User: What surface does this minibinder cover on its target, the MoaB/Mog domain-containing protein from Enterococcus?

The target sequence is: MKLYRLGIITLSDKGAQGLRQDESGDLIEKMLKDQFEIIDRILIPDEKEALKQTLIDWCSTCELILTTGGTGLGVRDITPETTMSIADKEIPGISEGMRMLSIKKTPFGMLSRGVAVQRDKTLIINLPGSPKAVEEILTYLQPILSHALDILTDRKTEH

The starting binder, 73 residues long, is: QRELTPSELFTKYAKKYRRFFRLVYRLAKNGKATPRMERMYDKAQLTLYLGEEPSPELEAEYEEVLAEVEAAQ

Advisor: It covers a strand and the helices and loops around it. The target offers a hydrophobic stretch at Ile42, Leu43, Ile44 and Pro45, with the acidic Glu29, Asp40 and Asp57 nearby. The binder meets this surface with its first two helices. Every structure and outcome here is computed, and none comes from a binding measurement.

User: What does glutamine do in place of the binder's Tyr25?

Advisor: Tyr25, in the first helix, hydrogen-bonds to the target's Glu29 and rests against that residue, Ile38 and Arg41. The mutant is a far poorer predicted binder than the starting design, which remains the parent, the best design so far and the base for further edits. No reliable bound arrangement emerges. Glutamine can still form hydrogen bonds, so the ring's reach and packing are probably what it lacks.

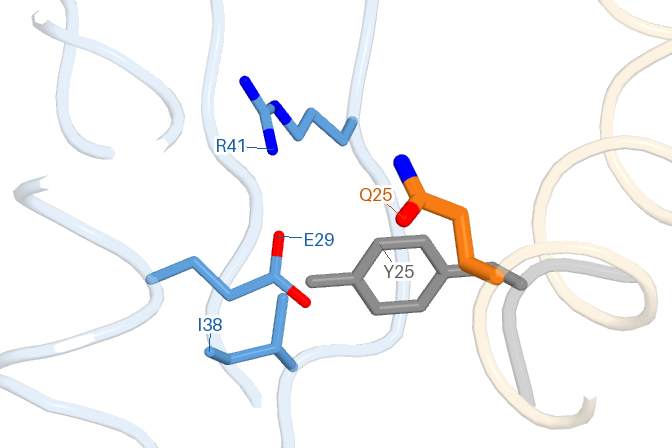
Glutamine (new, orange) in place of the binder's Tyr25 (old, gray), with the target's Glu29, Ile38 and Arg41 in blue. The close-ups each come from a single predicted structure, whose polar contacts are dashed; only those that persist from model to model count as bonds in the text.

User: What about lysine in place of Arg18, with tryptophan in place of Tyr49?

Advisor: Arg18, in the first helix, forms salt bridges with the target's Asp40 and Asp57, lies against Trp58, and hydrogen-bonds to Thr61 and the Asp57 backbone. The binder's Tyr49, in the second helix, covers the target's Leu43, Ile44 and Pro45 and hydrogen-bonds to the backbone of Ser12 and Gly15. Changing both gives a much poorer predicted binder that cannot be placed with confidence. Lysine lacks arginine's broad hydrogen-bonding head and tryptophan lacks tyrosine's hydroxyl, so either edit could be responsible.

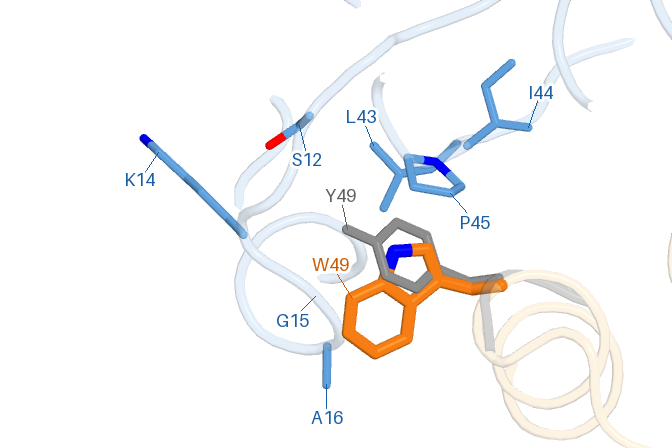
Tryptophan in place of Tyr49, overlaid on the parent's pose near the target's Ser12, Gly15, Leu43, Ile44 and Pro45.

User: And arginine in place of Lys15?

Advisor: This first-helix lysine only grazes the target's Asp57. The mutant is a better predicted binder and becomes the parent. Its Arg15 lies against that aspartate and forms a salt bridge, probably because the longer side chain brings its charge within easier reach.

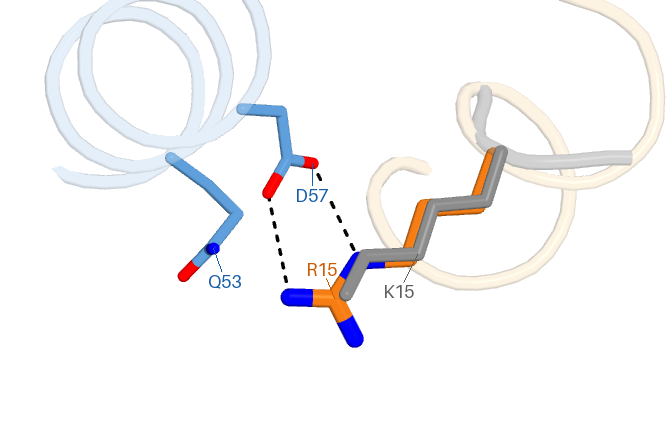
Arginine in place of Lys15, beside the target's Gln53 and Asp57.

User: How does arginine in place of Tyr25 fare alongside isoleucine in place of Leu48?

Advisor: Tyr25 still meets the target's Glu29, Ile38 and Arg41, while Leu48, in the binder's second helix, hardly reaches the target's Ile42. Together the edits make a better predicted binder, and both are kept. Arg25 forms a salt bridge with the target's Glu29, despite lying against its similarly charged Arg41, and Ile48 settles onto the target's Ile42. The binder's Gln45 also gains contact with the target's Leu19 and a hydrogen bond to its Leu43 backbone. Charge pairing and closer packing may both help, but their shares cannot be separated.

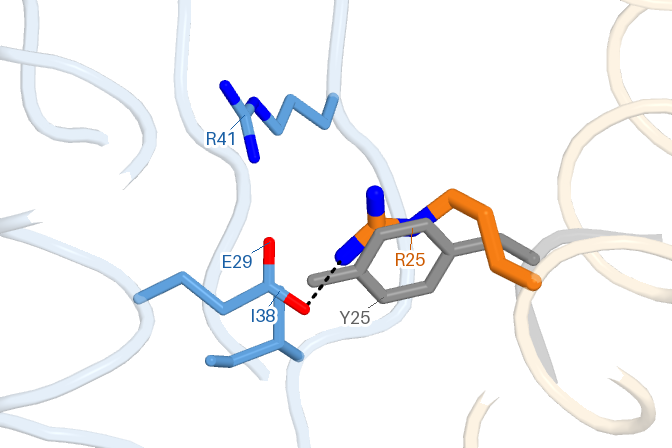
Arginine in place of Tyr25, with the target's Glu29, Ile38 and Arg41.

User: What happens with leucine in place of Arg18?

Advisor: In this parent, Arg18 pairs with the target's Asp40, rests on Trp58, and hydrogen-bonds to Thr61 and the Asp57 backbone. Leucine leaves a far poorer predicted binder, with no dependable placement. A short hydrocarbon side chain can supply neither a salt bridge nor hydrogen bonds, which likely explains the loss.

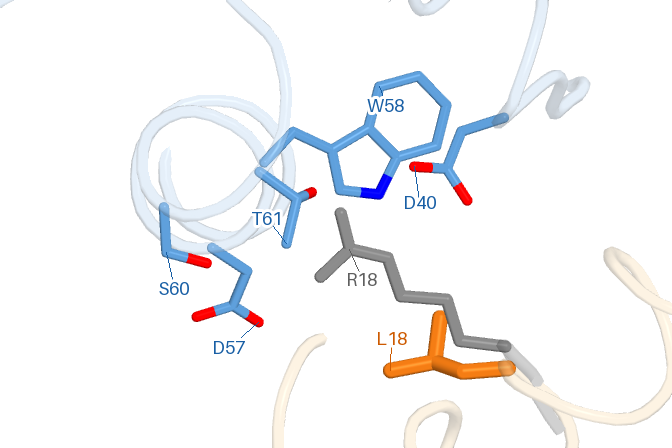
Leucine in place of Arg18, overlaid on the parent's pose near the target's Asp40, Asp57, Trp58 and Thr61.

User: And isoleucine in place of Thr11?

Advisor: Thr11, in the first helix, touches the target's Gln53. As a predicted binder the mutant is about level with the parent, so the edit is not kept. Ile11 reaches the target's Glu49 as well, and the binder's Ser7, Phe10 and Arg15 pick up contacts, but these additions bring no clear benefit.

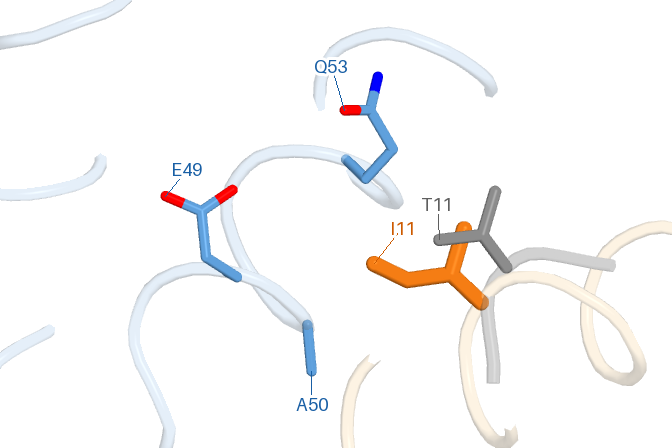
Isoleucine in place of Thr11, with the target's Glu49, Ala50 and Gln53.

User: Suppose a mutant has leucine in place of Arg18, tyrosine in place of Arg22, lysine in place of Arg25 and tryptophan in place of Leu46?

Advisor: Along the first helix, Arg18 and Arg22 pair with the target's Asp40, and Arg25 with its Glu29. Arg22 also hydrogen-bonds to the target's Ile39 backbone. Leu46, in the second helix, sits against the target's Ala16 and Leu19. This is a much poorer predicted binder, and its position on the target is uncertain. Leucine at 18 is very damaging alone, so the result says little about the other edits.

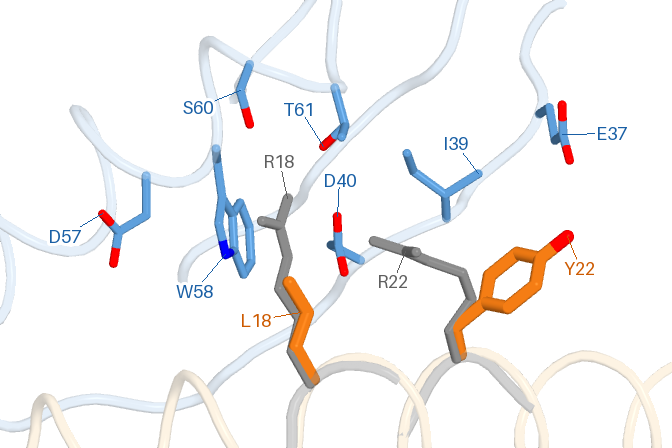
Leucine in place of Arg18 and tyrosine in place of Arg22, overlaid on the parent's pose near the target's Ile39, Asp40, Trp58 and Thr61.

User: What about proline in place of Arg19?

Advisor: Arg19 is in the first helix and has no lasting contact with the target. The mutant is neither a better nor a poorer predicted binder to any clear degree, and the parent stays. Proline makes no steady contact either. The binder's Arg22 gains a hydrogen bond to the target's Thr61, while Gln45 loses its bond to the target's Leu43. Proline often disrupts helices, but no net cost shows here.

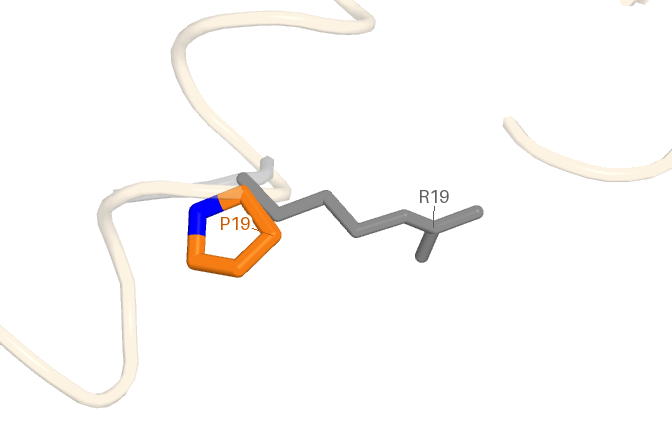
Proline in place of Arg19, with no target residue near enough to draw.

User: How about valine in place of Ser7, with isoleucine in place of Arg22?

Advisor: Ser7, early in the first helix, brushes the target's Glu49, and Arg22 holds the target's Ile39 and Asp40. The pair yields a poorer predicted binder. Val7 now leans on the target's Glu49 and Ile22 on its Asp40, but the arginine's salt bridge and hydrogen bond are gone. The binder's Thr11 also loses the target's Gln53, and Arg18 loses its backbone hydrogen bond. Lost polar contacts may contribute, though neither edit is isolated.

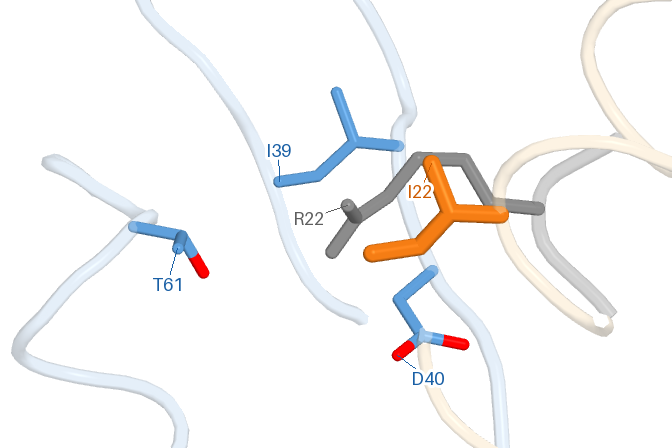
Isoleucine in place of Arg22, with the target's Ile39, Asp40 and Thr61.

User: And valine in place of Ser7, with leucine in place of Glu59?

Advisor: Ser7 has just that faint touch on the target's Glu49, and Glu59, in the binder's third helix, has no steady partner on the target. Again the result is a poorer predicted binder. Val7 presses on the target's Glu49, Leu59 stays out of the interface, and Gln45 loses its bond to the target's Leu43. The contacts do not reveal which edit is responsible.

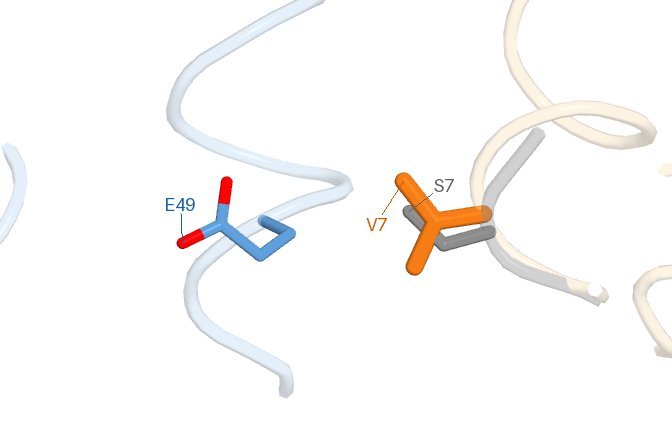
Valine in place of Ser7, beside the target's Glu49.

User: What if valine in place of Ser7 comes with alanine in place of Val69?

Advisor: Ser7 skims the target's Glu49, while Val69, in the third helix, makes no stable target contact. This too is a poorer predicted binder than the parent. Val7 meets the target's Glu49, Ala69 gains no partner, and the same Gln45 bond disappears, although Arg22 gains one to the target's Thr61. Valine is common to these mutants, so it may be unhelpful in this parent, but it never appears alone.

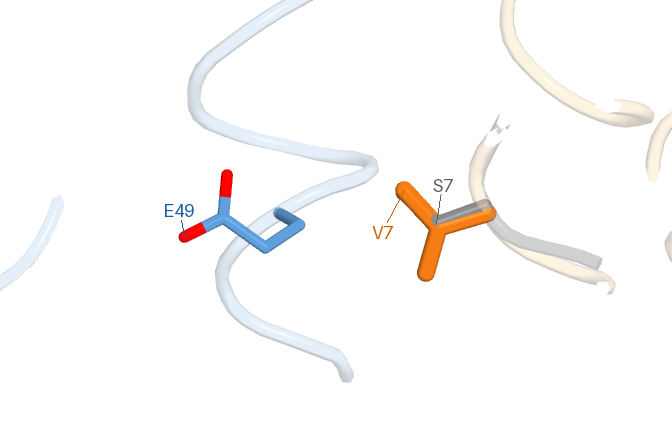
The target's Glu49 and valine in place of the binder's Ser7.

User: What comes of leucine in place of Arg18, plus methionine in place of Ile48?

Advisor: Arg18 engages the target's Asp40, Asp57, Trp58 and Thr61, and Ile48 rests on the target's Ile42. A far poorer predicted binder results, without a trustworthy bound structure. Losing the arginine is probably enough to account for it, and methionine does not compensate.

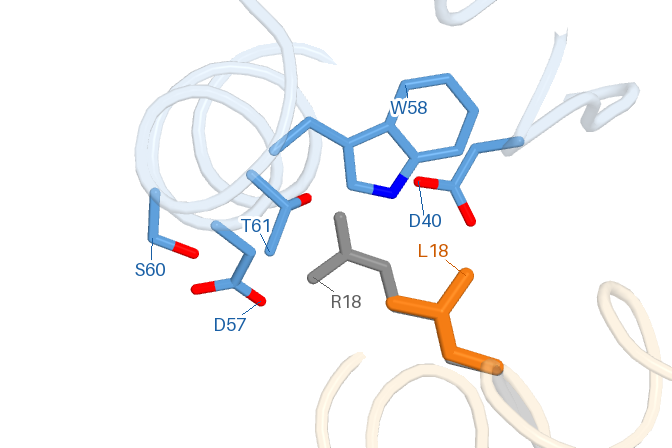
Leucine in place of Arg18, laid over the parent's pose beside the target's Asp40, Asp57, Trp58 and Thr61.

User: What about combining valine in place of Ser7, isoleucine in place of Thr11, proline in place of Arg19 and isoleucine in place of Arg22?

Advisor: Ser7 grazes the target's Glu49, Thr11 touches its Gln53, Arg19 has no steady contact, and Arg22 holds the target's Ile39 and Asp40. The combination is a better predicted binder, and all four edits pass into the parent. Val7 now sits against the target's Glu47 and Ala50, Ile11 against its Glu49 and Gln53, and Ile22 against its Asp40, while Pro19 stays clear. The binder's Gln45 gains a hydrogen bond to the target's Arg41 backbone but leaves Leu19, and the binder's Arg25 no longer leans on that arginine.

Valine has different partners here than in the earlier mutants, so it may fit better with Ile11 a helical turn away. Still, the gain belongs to the set, whose members are neutral alone or part of poorer predicted binders elsewhere.

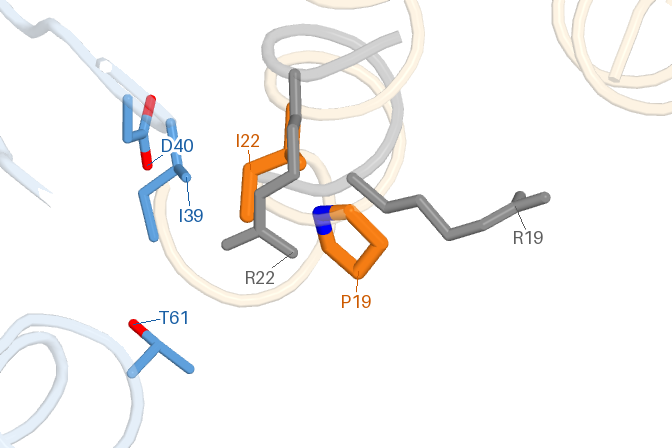
Isoleucine in place of Arg22 and proline in place of Arg19, with the target's Ile39, Asp40 and Thr61.

User: And arginine in place of Leu46?

Advisor: Leu46 lies against the target's Ala16 and Leu19. The mutant is a comparable predicted binder, and leucine stays. Arginine touches the same residues, presumably using its hydrocarbon stem much as leucine uses its side chain.

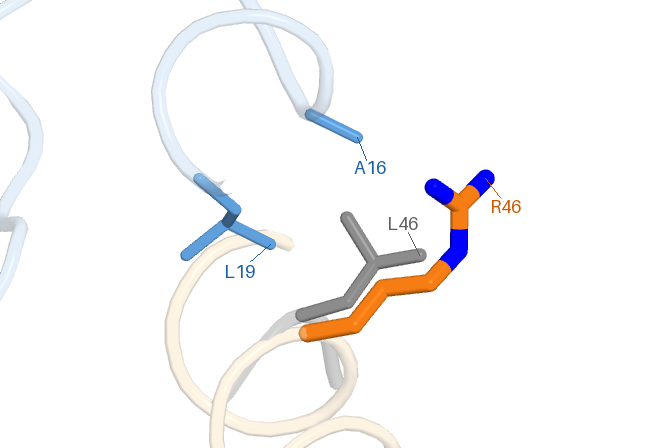
Arginine in place of Leu46, with the target's Ala16 and Leu19.

User: What does alanine do in place of Arg25?

Advisor: Arg25 now forms a salt bridge with the target's Glu29 and lies along its Asp40. Alanine makes this a far poorer predicted binder, with no convincing placement. Taken with the glutamine result, that suggests the position needs a side chain large enough to bond to the target's Glu29 while resting on the neighbouring surface.

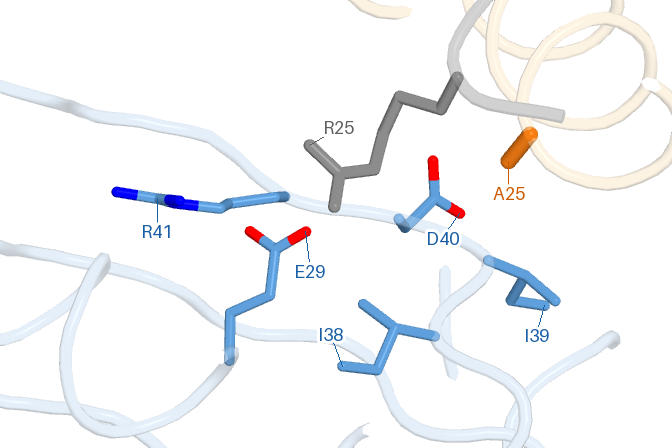
Alanine in place of Arg25, with the target's Glu29, Asp40 and Arg41.

User: And alanine in place of Arg18?

Advisor: Arg18 retains its salt bridge to the target's Asp40, its contact with Trp58 and its hydrogen bond to Thr61. Without it, the design is a much poorer predicted binder and has no well-defined bound position. Like the leucine mutant, this points to a need for both reach and polar bonding.

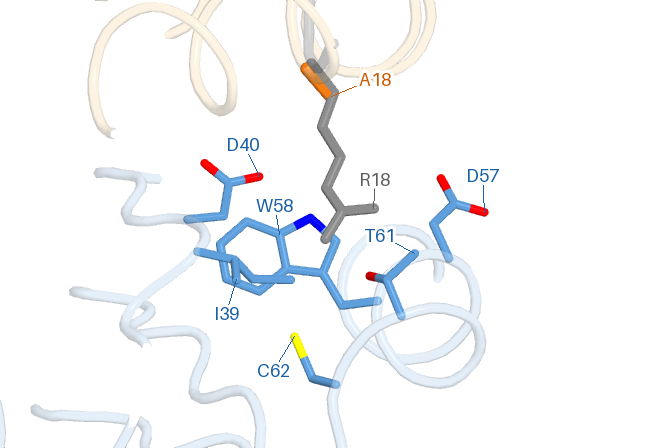
Alanine in place of Arg18, overlaid on the parent's pose near the target's Asp40, Trp58 and Thr61.

User: What about tyrosine in place of Phe21, with valine in place of Ile22?

Advisor: In the first helix, Phe21 only skims the target's Asp40, while Ile22 rests against it. The mutant is a far poorer predicted binder. Tyr21 remains marginal, Val22 scarcely reaches the target's Ile39 and Asp40, and the binder's Arg26 gains a salt bridge to the target's Glu37. Looser packing may contribute, but the contacts do not explain so large a drop.

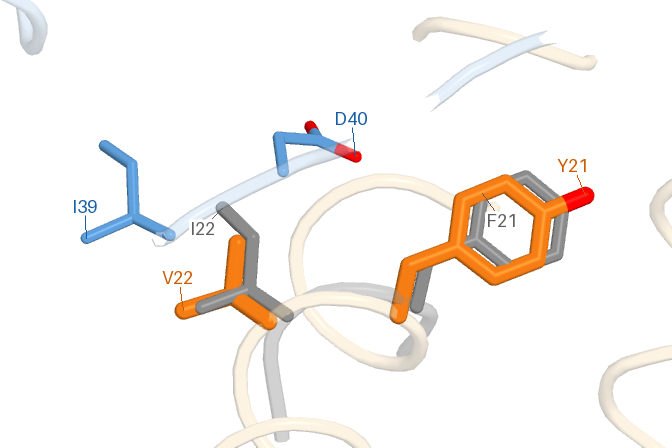
Valine in place of Ile22 and tyrosine in place of Phe21, with the target's Ile39 and Asp40.

User: Which design comes out best overall?

Advisor: The current parent, which is a far better predicted binder than the start and has a confidently modelled interface. It carries Val7, Ile11, Arg15, Pro19, Ile22, Arg25 and Ile48.

Its sequence is: QRELTPVELFIKYARKYRPFFILVRRLAKNGKATPRMERMYDKAQLTIYLGEEPSPELEAEYEEVLAEVEAAQ

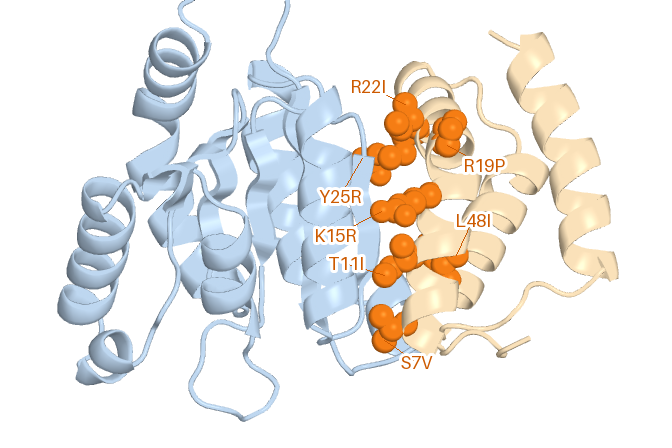
The whole final complex, with the target in pale blue, the binder in pale orange and side chains that differ from the start as orange spheres.

User: So what does this target want from a binder?

Advisor: The predictions favor arginines along the first helix facing the target's acids: Arg15 toward Asp57, Arg18 toward Asp40 and Arg25 toward Glu29. The binder's Phe10 and Tyr49 cover the hydrophobic stretch, with Tyr49 and Gln45 hydrogen-bonding to the target's backbone, though no mutant isolates these residues. Binder position 46 accepts leucine or arginine against the target's Ala16 and Leu19. Branched hydrophobic side chains at binder positions 7, 11 and 22 are favored as a set with Pro19.

The predictions argue against replacing Arg18, putting glutamine or alanine at 25, pairing Tyr21 with Val22, or introducing Val7 without its companions. They also show that an added contact does not by itself make a better predicted binder.